Side-chain chemistry at a nanobody interface with an MmcQ/YjbR family protein

A protein surface that mixes exposed aromatic rings with charged loops poses a double problem: a binder must cover the nonpolar groups while replacing the water it strips from the polar ones. The target here, an MmcQ/YjbR family DNA-binding protein from Bacteroidota, presents such a surface to a nanobody. All structures and effects on binding described below come from computational prediction, and none was measured in a laboratory.

Target sequence: MNIEDFRTYCLSFKGAYEKMPFEKAASAYDRNLLVFCVAEKWFCFVNVETFDFCNIKCAPDRIVDLQERYEGVTPAYHMNKKHWISVHFDKDVPDRTIEDLVKQSYDLVAASLPKKERAALQTP

Starting nanobody: QLQLVESGGGLVQAGGSLRLSCTASGSYDSMGWFRQGPGKEREFVAYIFGDDGAIYYADSVKGRFTISRDNAKNTLYLQMNSLKSEDTAVYYCAALEDSYQSEMVWGKGTRVTVSS

The two are predicted to dock like this:
Amino acid sequence: MNIEDFRTYCLSFKGAYEKMPFEKAASAYDRNLLVFCVAEKWFCFVNVETFDFCNIKCAPDRIVDLQERYEGVTPAYHMNKKHWISVHFDKDVPDRTIEDLVKQSYDLVAASLPKKERAALQTP
Amino acid sequence: QLQLVESGGGLVQAGGSLRLSCTASGSYDSMGWFRQGPGKEREFVAYIFGDDGAIYYADSVKGRFTISRDNAKNTLYLQMNSLKSEDTAVYYCAALEDSYQSEMVWGKGTRVTVSS
């Protein structure tokens, strides 16, 4: 899976959009942080230059099991490790599993929205 | 519930300095400063990630602005030196809440005006 495929997948979710919150950062690496959002909440982010791992939300009770099962699931980069994990693209995690984990992150965030905001996700 | 209160804004001459403060009431993961100048979109200024302490600066302020945090006081600072007219903006404190929601919470802003 390449960055274009991954980006297209993340943007396929209802209400999903992207932003680069550090686009004007002094460091080139920091500028390349791409964040996927729904209703102002982050559900996934990745460095588009290196494309080595993505960072996603995960249910706290699943984190230890995933990190034990997969070498390619590690403690989160930058973010708190209670709610976030890093999922590596070029290790032992199959592309289908990466996609499922990203979808689960989106679902967690979307389900946490107030009823009014969830209803807005159903409009074109 | 995380709430953020900024202070320290004001009128200053070009070349001068100001120190902004942001006090958090609640738990947060990471914090930073953003600004919105007249007729412009809100833009990133400086940010600290809580877990690894990494600090990001916008290119336009690096070397002039210093972000720091006092965890005992639950307070974020922005030391602004060598101020330019282009730095005139409302400065907002922002934080990612230390809860499941991962929502960016914003303060009300503090106005900084740099006169030439």

Numbering is sequential along each chain and follows no antibody scheme. Residues belong to the nanobody unless assigned to the target. Each trial mutates the template, the best design so far, and only a variant that outranks it replaces it.

The first trial is E103R, made in a starting design that cannot be placed reliably on the target, so E103 has no known contacts. The variant ranks higher and becomes the template. R103 lies against target K41 despite their like charges, which suggests that its long side chain or the wider electrostatic setting offsets the repulsion.

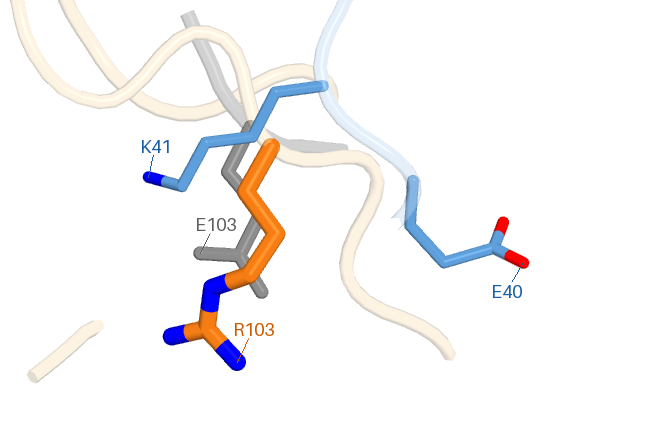
E103R is shown beside target E40 and K41, with the old side chain gray, the new one orange and target residues blue. Dashes in these pictures mark polar contacts in a single prediction; the text follows the consensus of the predictions, so the two can differ.

D29E lengthens an aspartate that only grazes target M79, N80 and W84. The modelled interface improves, and the mutation is kept. The extra methylene probably supplies the missing reach, since E29 rests on target M79 and hydrogen-bonds to the backbone of target N80.

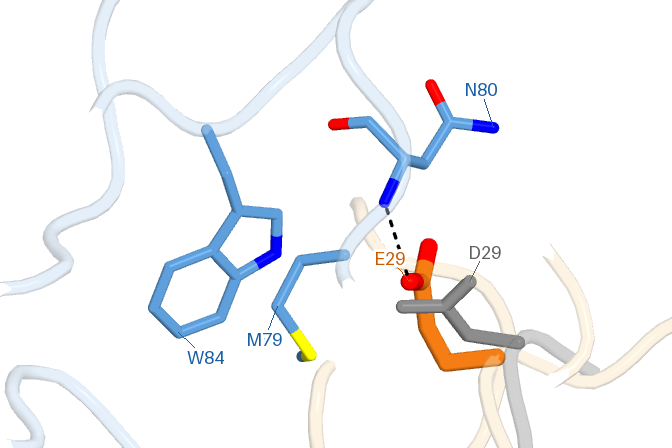
D29E is shown with target M79, N80 and W84.

D51Y replaces an aspartate that touches target M79 and forms a salt bridge with target K81. The ranking is essentially unchanged, so D51 stays. The tyrosine covers target M79 and N80 and hydrogen-bonds to the latter, apparently an even exchange for the ion pair.

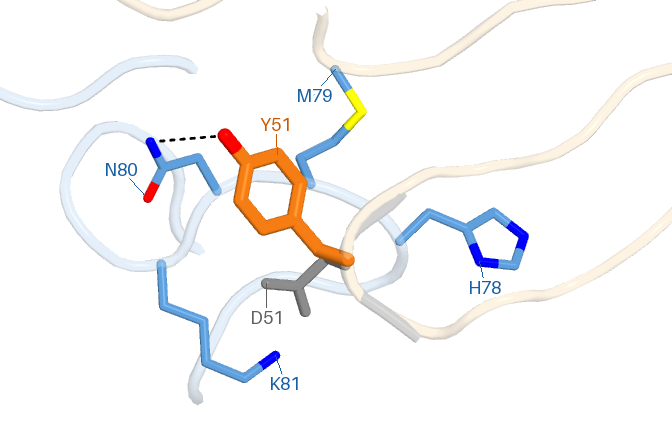
D51Y is shown with target H78, M79, N80 and K81.

R103Q alters an arginine that, in the current template, lies along target K41, bonds to the backbone of target A39 and pairs with target E117. This is predicted to destabilize the complex. Glutamine hydrogen-bonds to target K41 but gives up the other partners, and neighbouring M104 loses its contacts with target E40 and W42. Arginine may therefore hold this whole stretch in register.

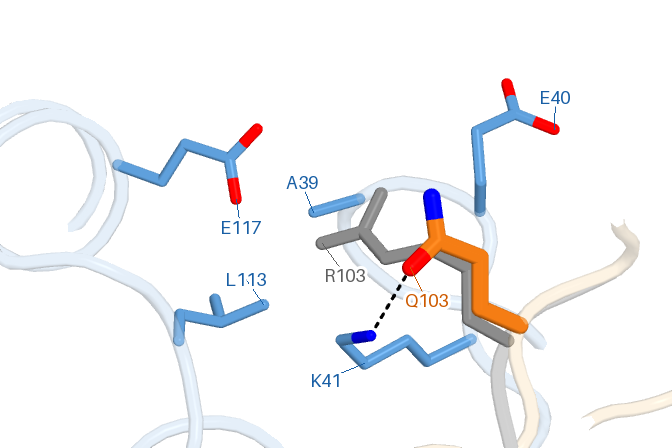
R103Q is shown with target A39, E40, K41 and E117.

The next trial combines D52L and M104T. D52 touches and hydrogen-bonds to target H78, while M104 leans on target W42 and pairs its backbone with that of target E40. The variant ranks far lower, and its position on the target becomes uncertain. Losing either the polar bond or the nonpolar cover could be responsible.

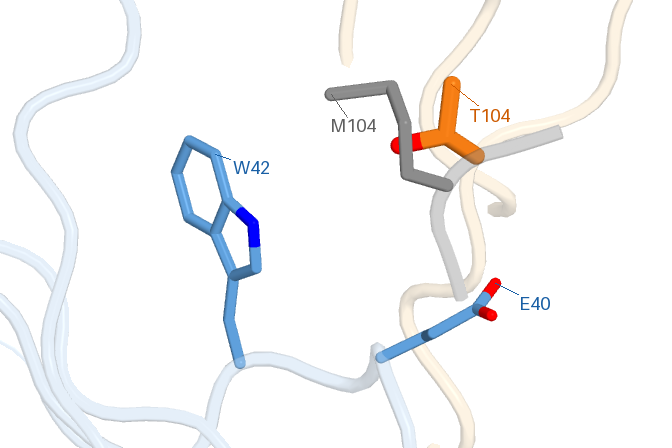
M104T is shown with target E40 and W42.

D51N and A54S together change the aspartate beside target M79 and K81 and an alanine at the fringe of target H78. The pair performs on a par with the template and is not retained. N51 contacts target M79 and N80 and bonds to the backbone of target H78, perhaps compensating for the salt bridge, while S54 remains peripheral.

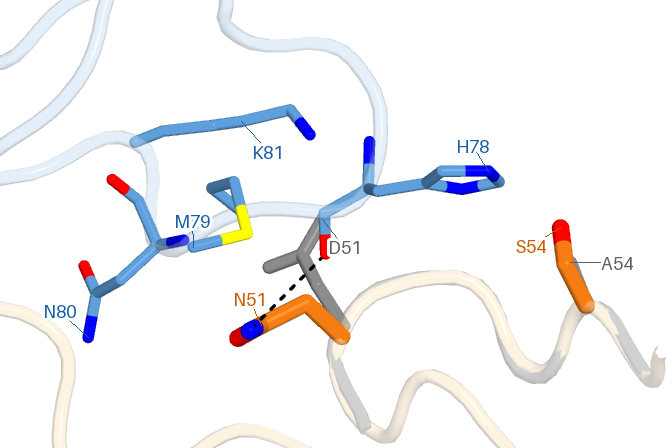
D51N and A54S are shown with target H78, M79, N80 and K81.

Y47H exchanges a ring that sits against target F22. It underperforms in silico. Histidine keeps the contact, but its smaller, more polar ring is probably a poorer partner for phenylalanine.

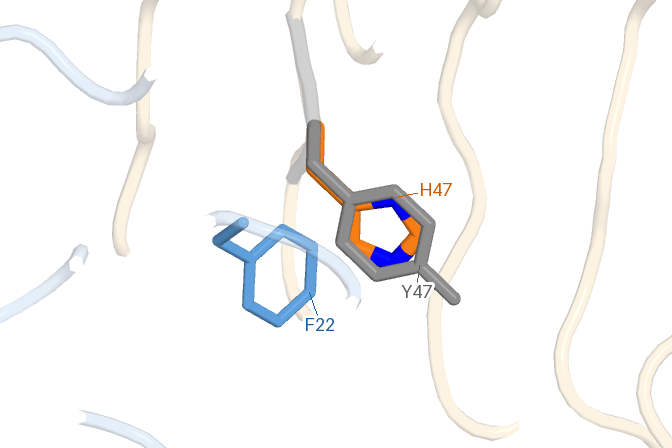
Y47H is shown with target F22.

G50I adds a side chain where glycine has no persistent contact with the target. The mutation is predicted to stabilize the complex and is carried forward. Isoleucine makes no lasting contact either, although E29 trades packing against target N80 for a hydrogen bond to target W84. The contacts do not clearly explain the gain, which may come from a stiffer nanobody backbone.

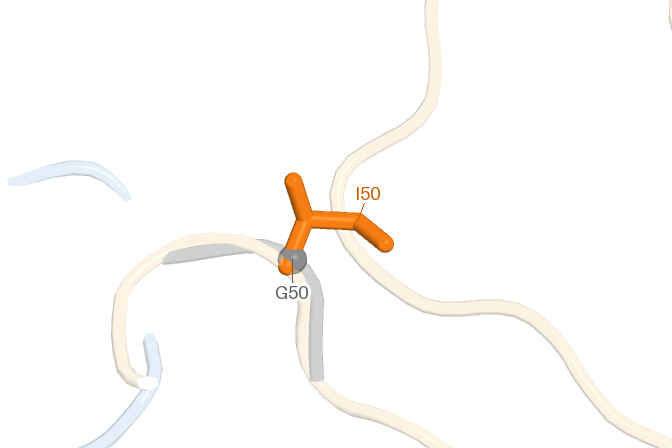
G50I is shown with no target residue near enough to draw.

Y56N removes a tyrosine that touches target F22, D30 and H78 and hydrogen-bonds to that histidine. The modelled interface deteriorates. Asparagine contacts and bonds to target D30 alone, and a new salt bridge from D59 to target R31 seems unable to replace a ring spanning both aromatic residues.

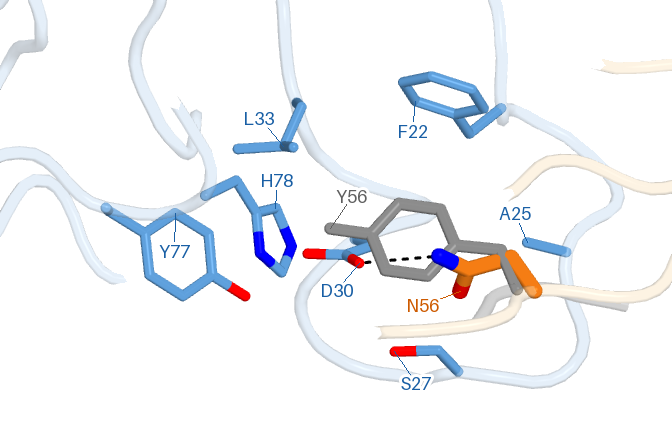
Y56N is shown with target F22, D30 and H78.

L96I moves the branch point of a leucine resting on target W42. The variant ranks far lower. Isoleucine still meets the tryptophan, and R103 loses contact with target E40, a small change for so large an effect. The precise shape of leucine may be what matters.

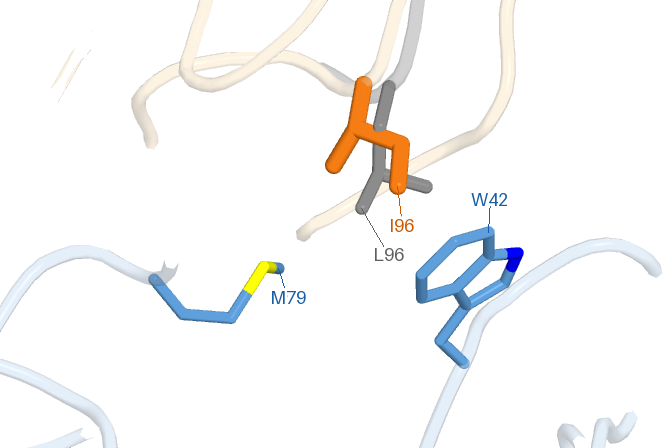
L96I is shown with target W42 and M79.

S99R and S102T are tested together. S99 touches target H83 and bonds through its backbone to target K57, while S102 hydrogen-bonds to the backbone of target W42. The double mutant underperforms in silico. R99 keeps the serine's contacts and T102 reaches target K57 and W84, but a bond to target W42 disappears, as do the Q101 backbone bond to target K41 and the packing of M104 against target W42. Added bulk at either position may displace the loop.

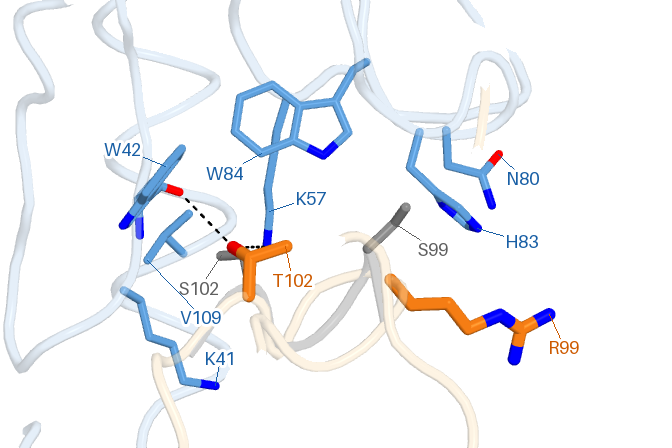
S99R and S102T are shown with target W42, K57, H83 and W84.

D51Y returns alongside Y100P. D51 contacts target M79 and K81, and Y100 engages target K57 only through its backbone. This combination outperforms the template in silico, and both mutations are adopted. Y51 again covers target M79 and N80, while P100 keeps the backbone bond and settles against target H83. S99 swaps its bond to target K57 for one to target W84. Because D51Y was neutral in an earlier template, a loop shaped by proline is a plausible cause, but Y100P is never tested alone.

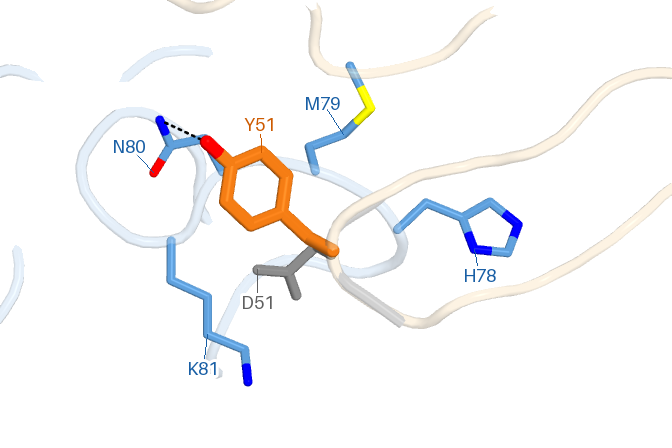
D51Y is shown beside target H78, M79, N80 and K81.

Y51Q with D52A replaces both the ring over target M79 and N80 and the aspartate now bonded to the side chain and backbone of target H78. The modelled interface deteriorates sharply, leaving no dependable binding geometry. The two effects cannot be separated, though this is the second such result in a variant lacking D52.

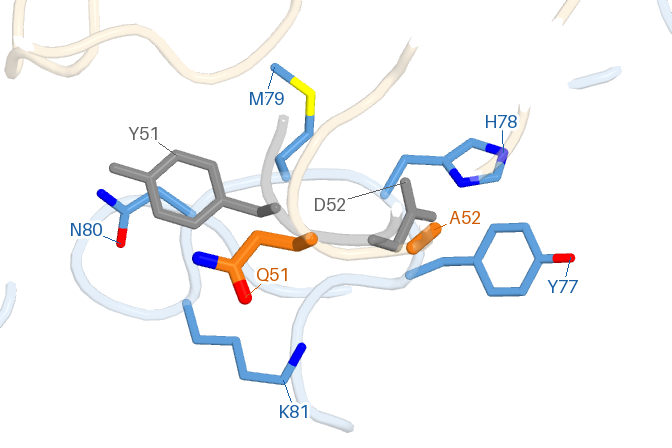
Y51Q and D52A are shown with target H78, M79 and N80.

D52E changes only that partner of target H78 and preserves its charge. It ranks far lower. Glutamate keeps the backbone bond and gains a salt bridge with target K81, but loses the bond to the histidine side chain, and Y56 no longer rests on that ring. The short reach of aspartate appears to matter beyond its charge.

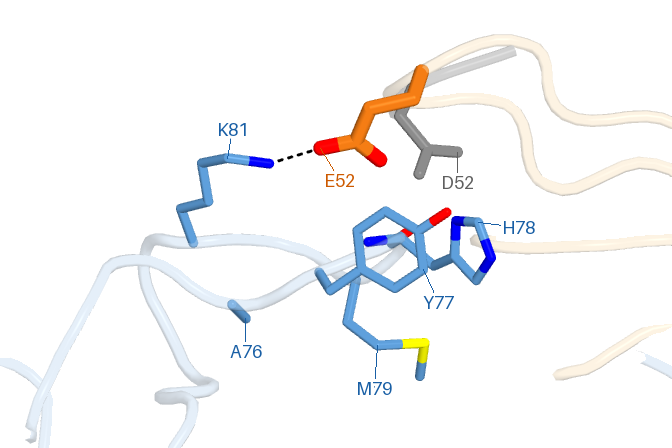
D52E is shown with target Y77, H78, M79 and K81.

Y51G strips away the side chain lying over target M79 and N80. The change is predicted to destabilize the complex. Glycine forms a backbone bond with target H78, but the ring's contacts are gone and P100 leaves target H83. The position seems to tolerate several side chains, provided they reach target M79.

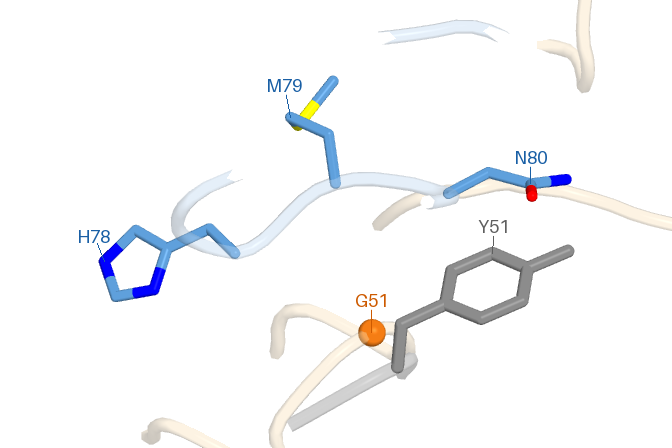
Y51G is shown with target H78, M79 and N80.

L96W enlarges the leucine that meets target W42. The variant underperforms by a wide margin in silico. The new indole touches target K41 and W42, while S99 and P100 part from target H83 and S99 loses its bond to target W84. The extra volume probably pushes the loop away.

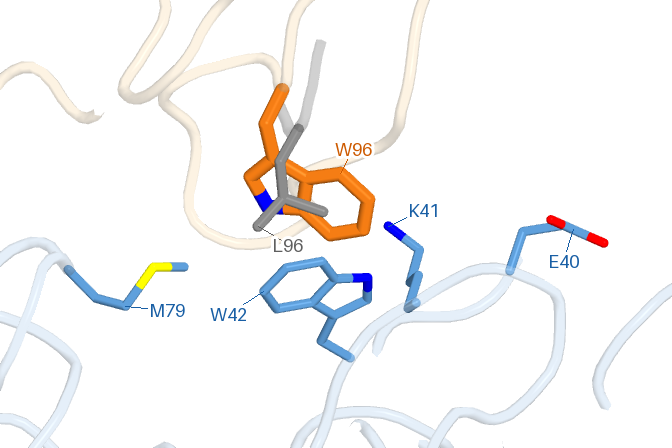
L96W is shown with target E40, K41, W42 and M79.

F49W expands a ring lodged among target F22, H78 and M79. It ranks about level with the template, which keeps F49. Tryptophan additionally reaches target L33 and W42, but D52 loses its bond to the backbone of target H78, and the effects may cancel.

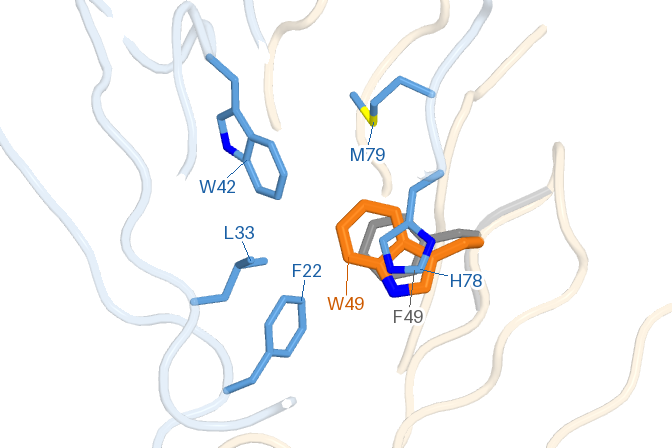
F49W is shown with target F22, L33, W42, H78 and M79.

S99I replaces a serine that touches target H83 and hydrogen-bonds to target W84. The variant ranks lower. Isoleucine retains the histidine contact but has no hydroxyl for the bond, and D98, P100 and R103 each lose an interaction, consistent with crowding in the loop.

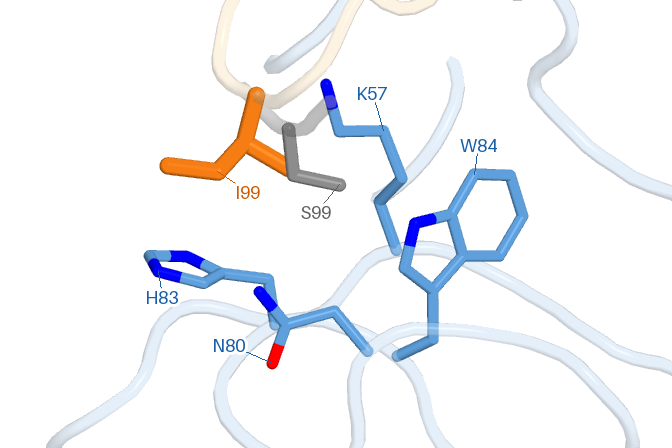
S99I is shown with target K57, N80, H83 and W84.

Y56L and L96V shrink the tyrosine spanning target F22, D30 and H78 and the leucine on target W42. Together they are predicted to destabilize the complex severely. L56 no longer reaches target H78, and although V96 still touches target W42, S102 loses its backbone pairing there and S99 releases target H83 and W84. Both mutations may contribute, since each position was sensitive when changed alone.

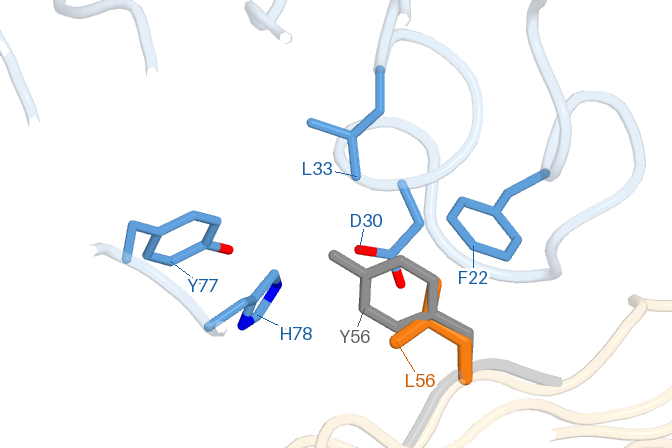
Y56L is shown with target F22, D30 and H78.

The best design overall carries D29E, G50I, D51Y, Y100P and E103R. It ranks far higher than the starting nanobody, and its interface is predicted with confidence.

Final nanobody: QLQLVESGGGLVQAGGSLRLSCTASGSYESMGWFRQGPGKEREFVAYIFIYDGAIYYADSVKGRFTISRDNAKNTLYLQMNSLKSEDTAVYYCAALEDSPQSRMVWGKGTRVTVSS

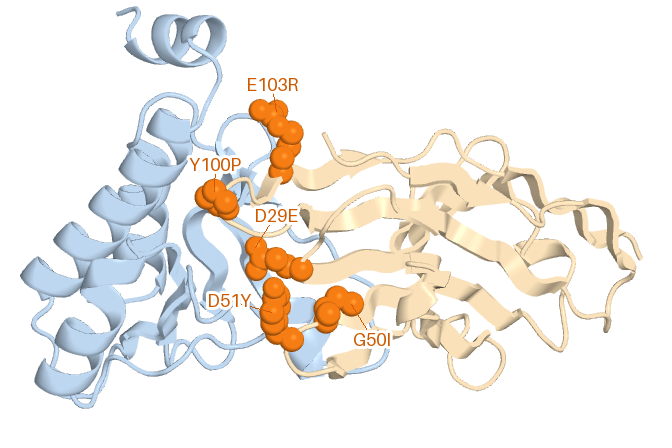
The final complex is shown with the target pale blue, the nanobody pale orange and the side chains that differ from the start as orange spheres.

Around target F22, H78 and M79, the predictions favor aromatic cover with a precisely placed acid. That means tyrosine at 47 and 56, phenylalanine or tryptophan at 49, and aspartate at 52 to bond with the histidine. Glutamate at 29 supplies the reach to target M79 and N80, and position 51 accepts tyrosine, aspartate or apparently asparagine there. Isoleucine is preferred to glycine at 50, probably for indirect reasons.

Along target A39 to W42 and near target H83 and W84, they favor a closely fitted loop: leucine at 96, a small hydroxyl at 99, and arginine at 103 to reach target E117. The best design also has proline at 100, and S102 and M104 pairing with the target backbone, though these positions were varied only alongside others. The changes to avoid are smaller residues at 47 and 56, glycine at 51, a longer acid at 52, altered branching or added bulk at 96, a large side chain at 99, and loss of the positive charge at 103. Here even conservative substitutions can carry a large predicted cost, and an added contact may be cancelled by those it disturbs nearby.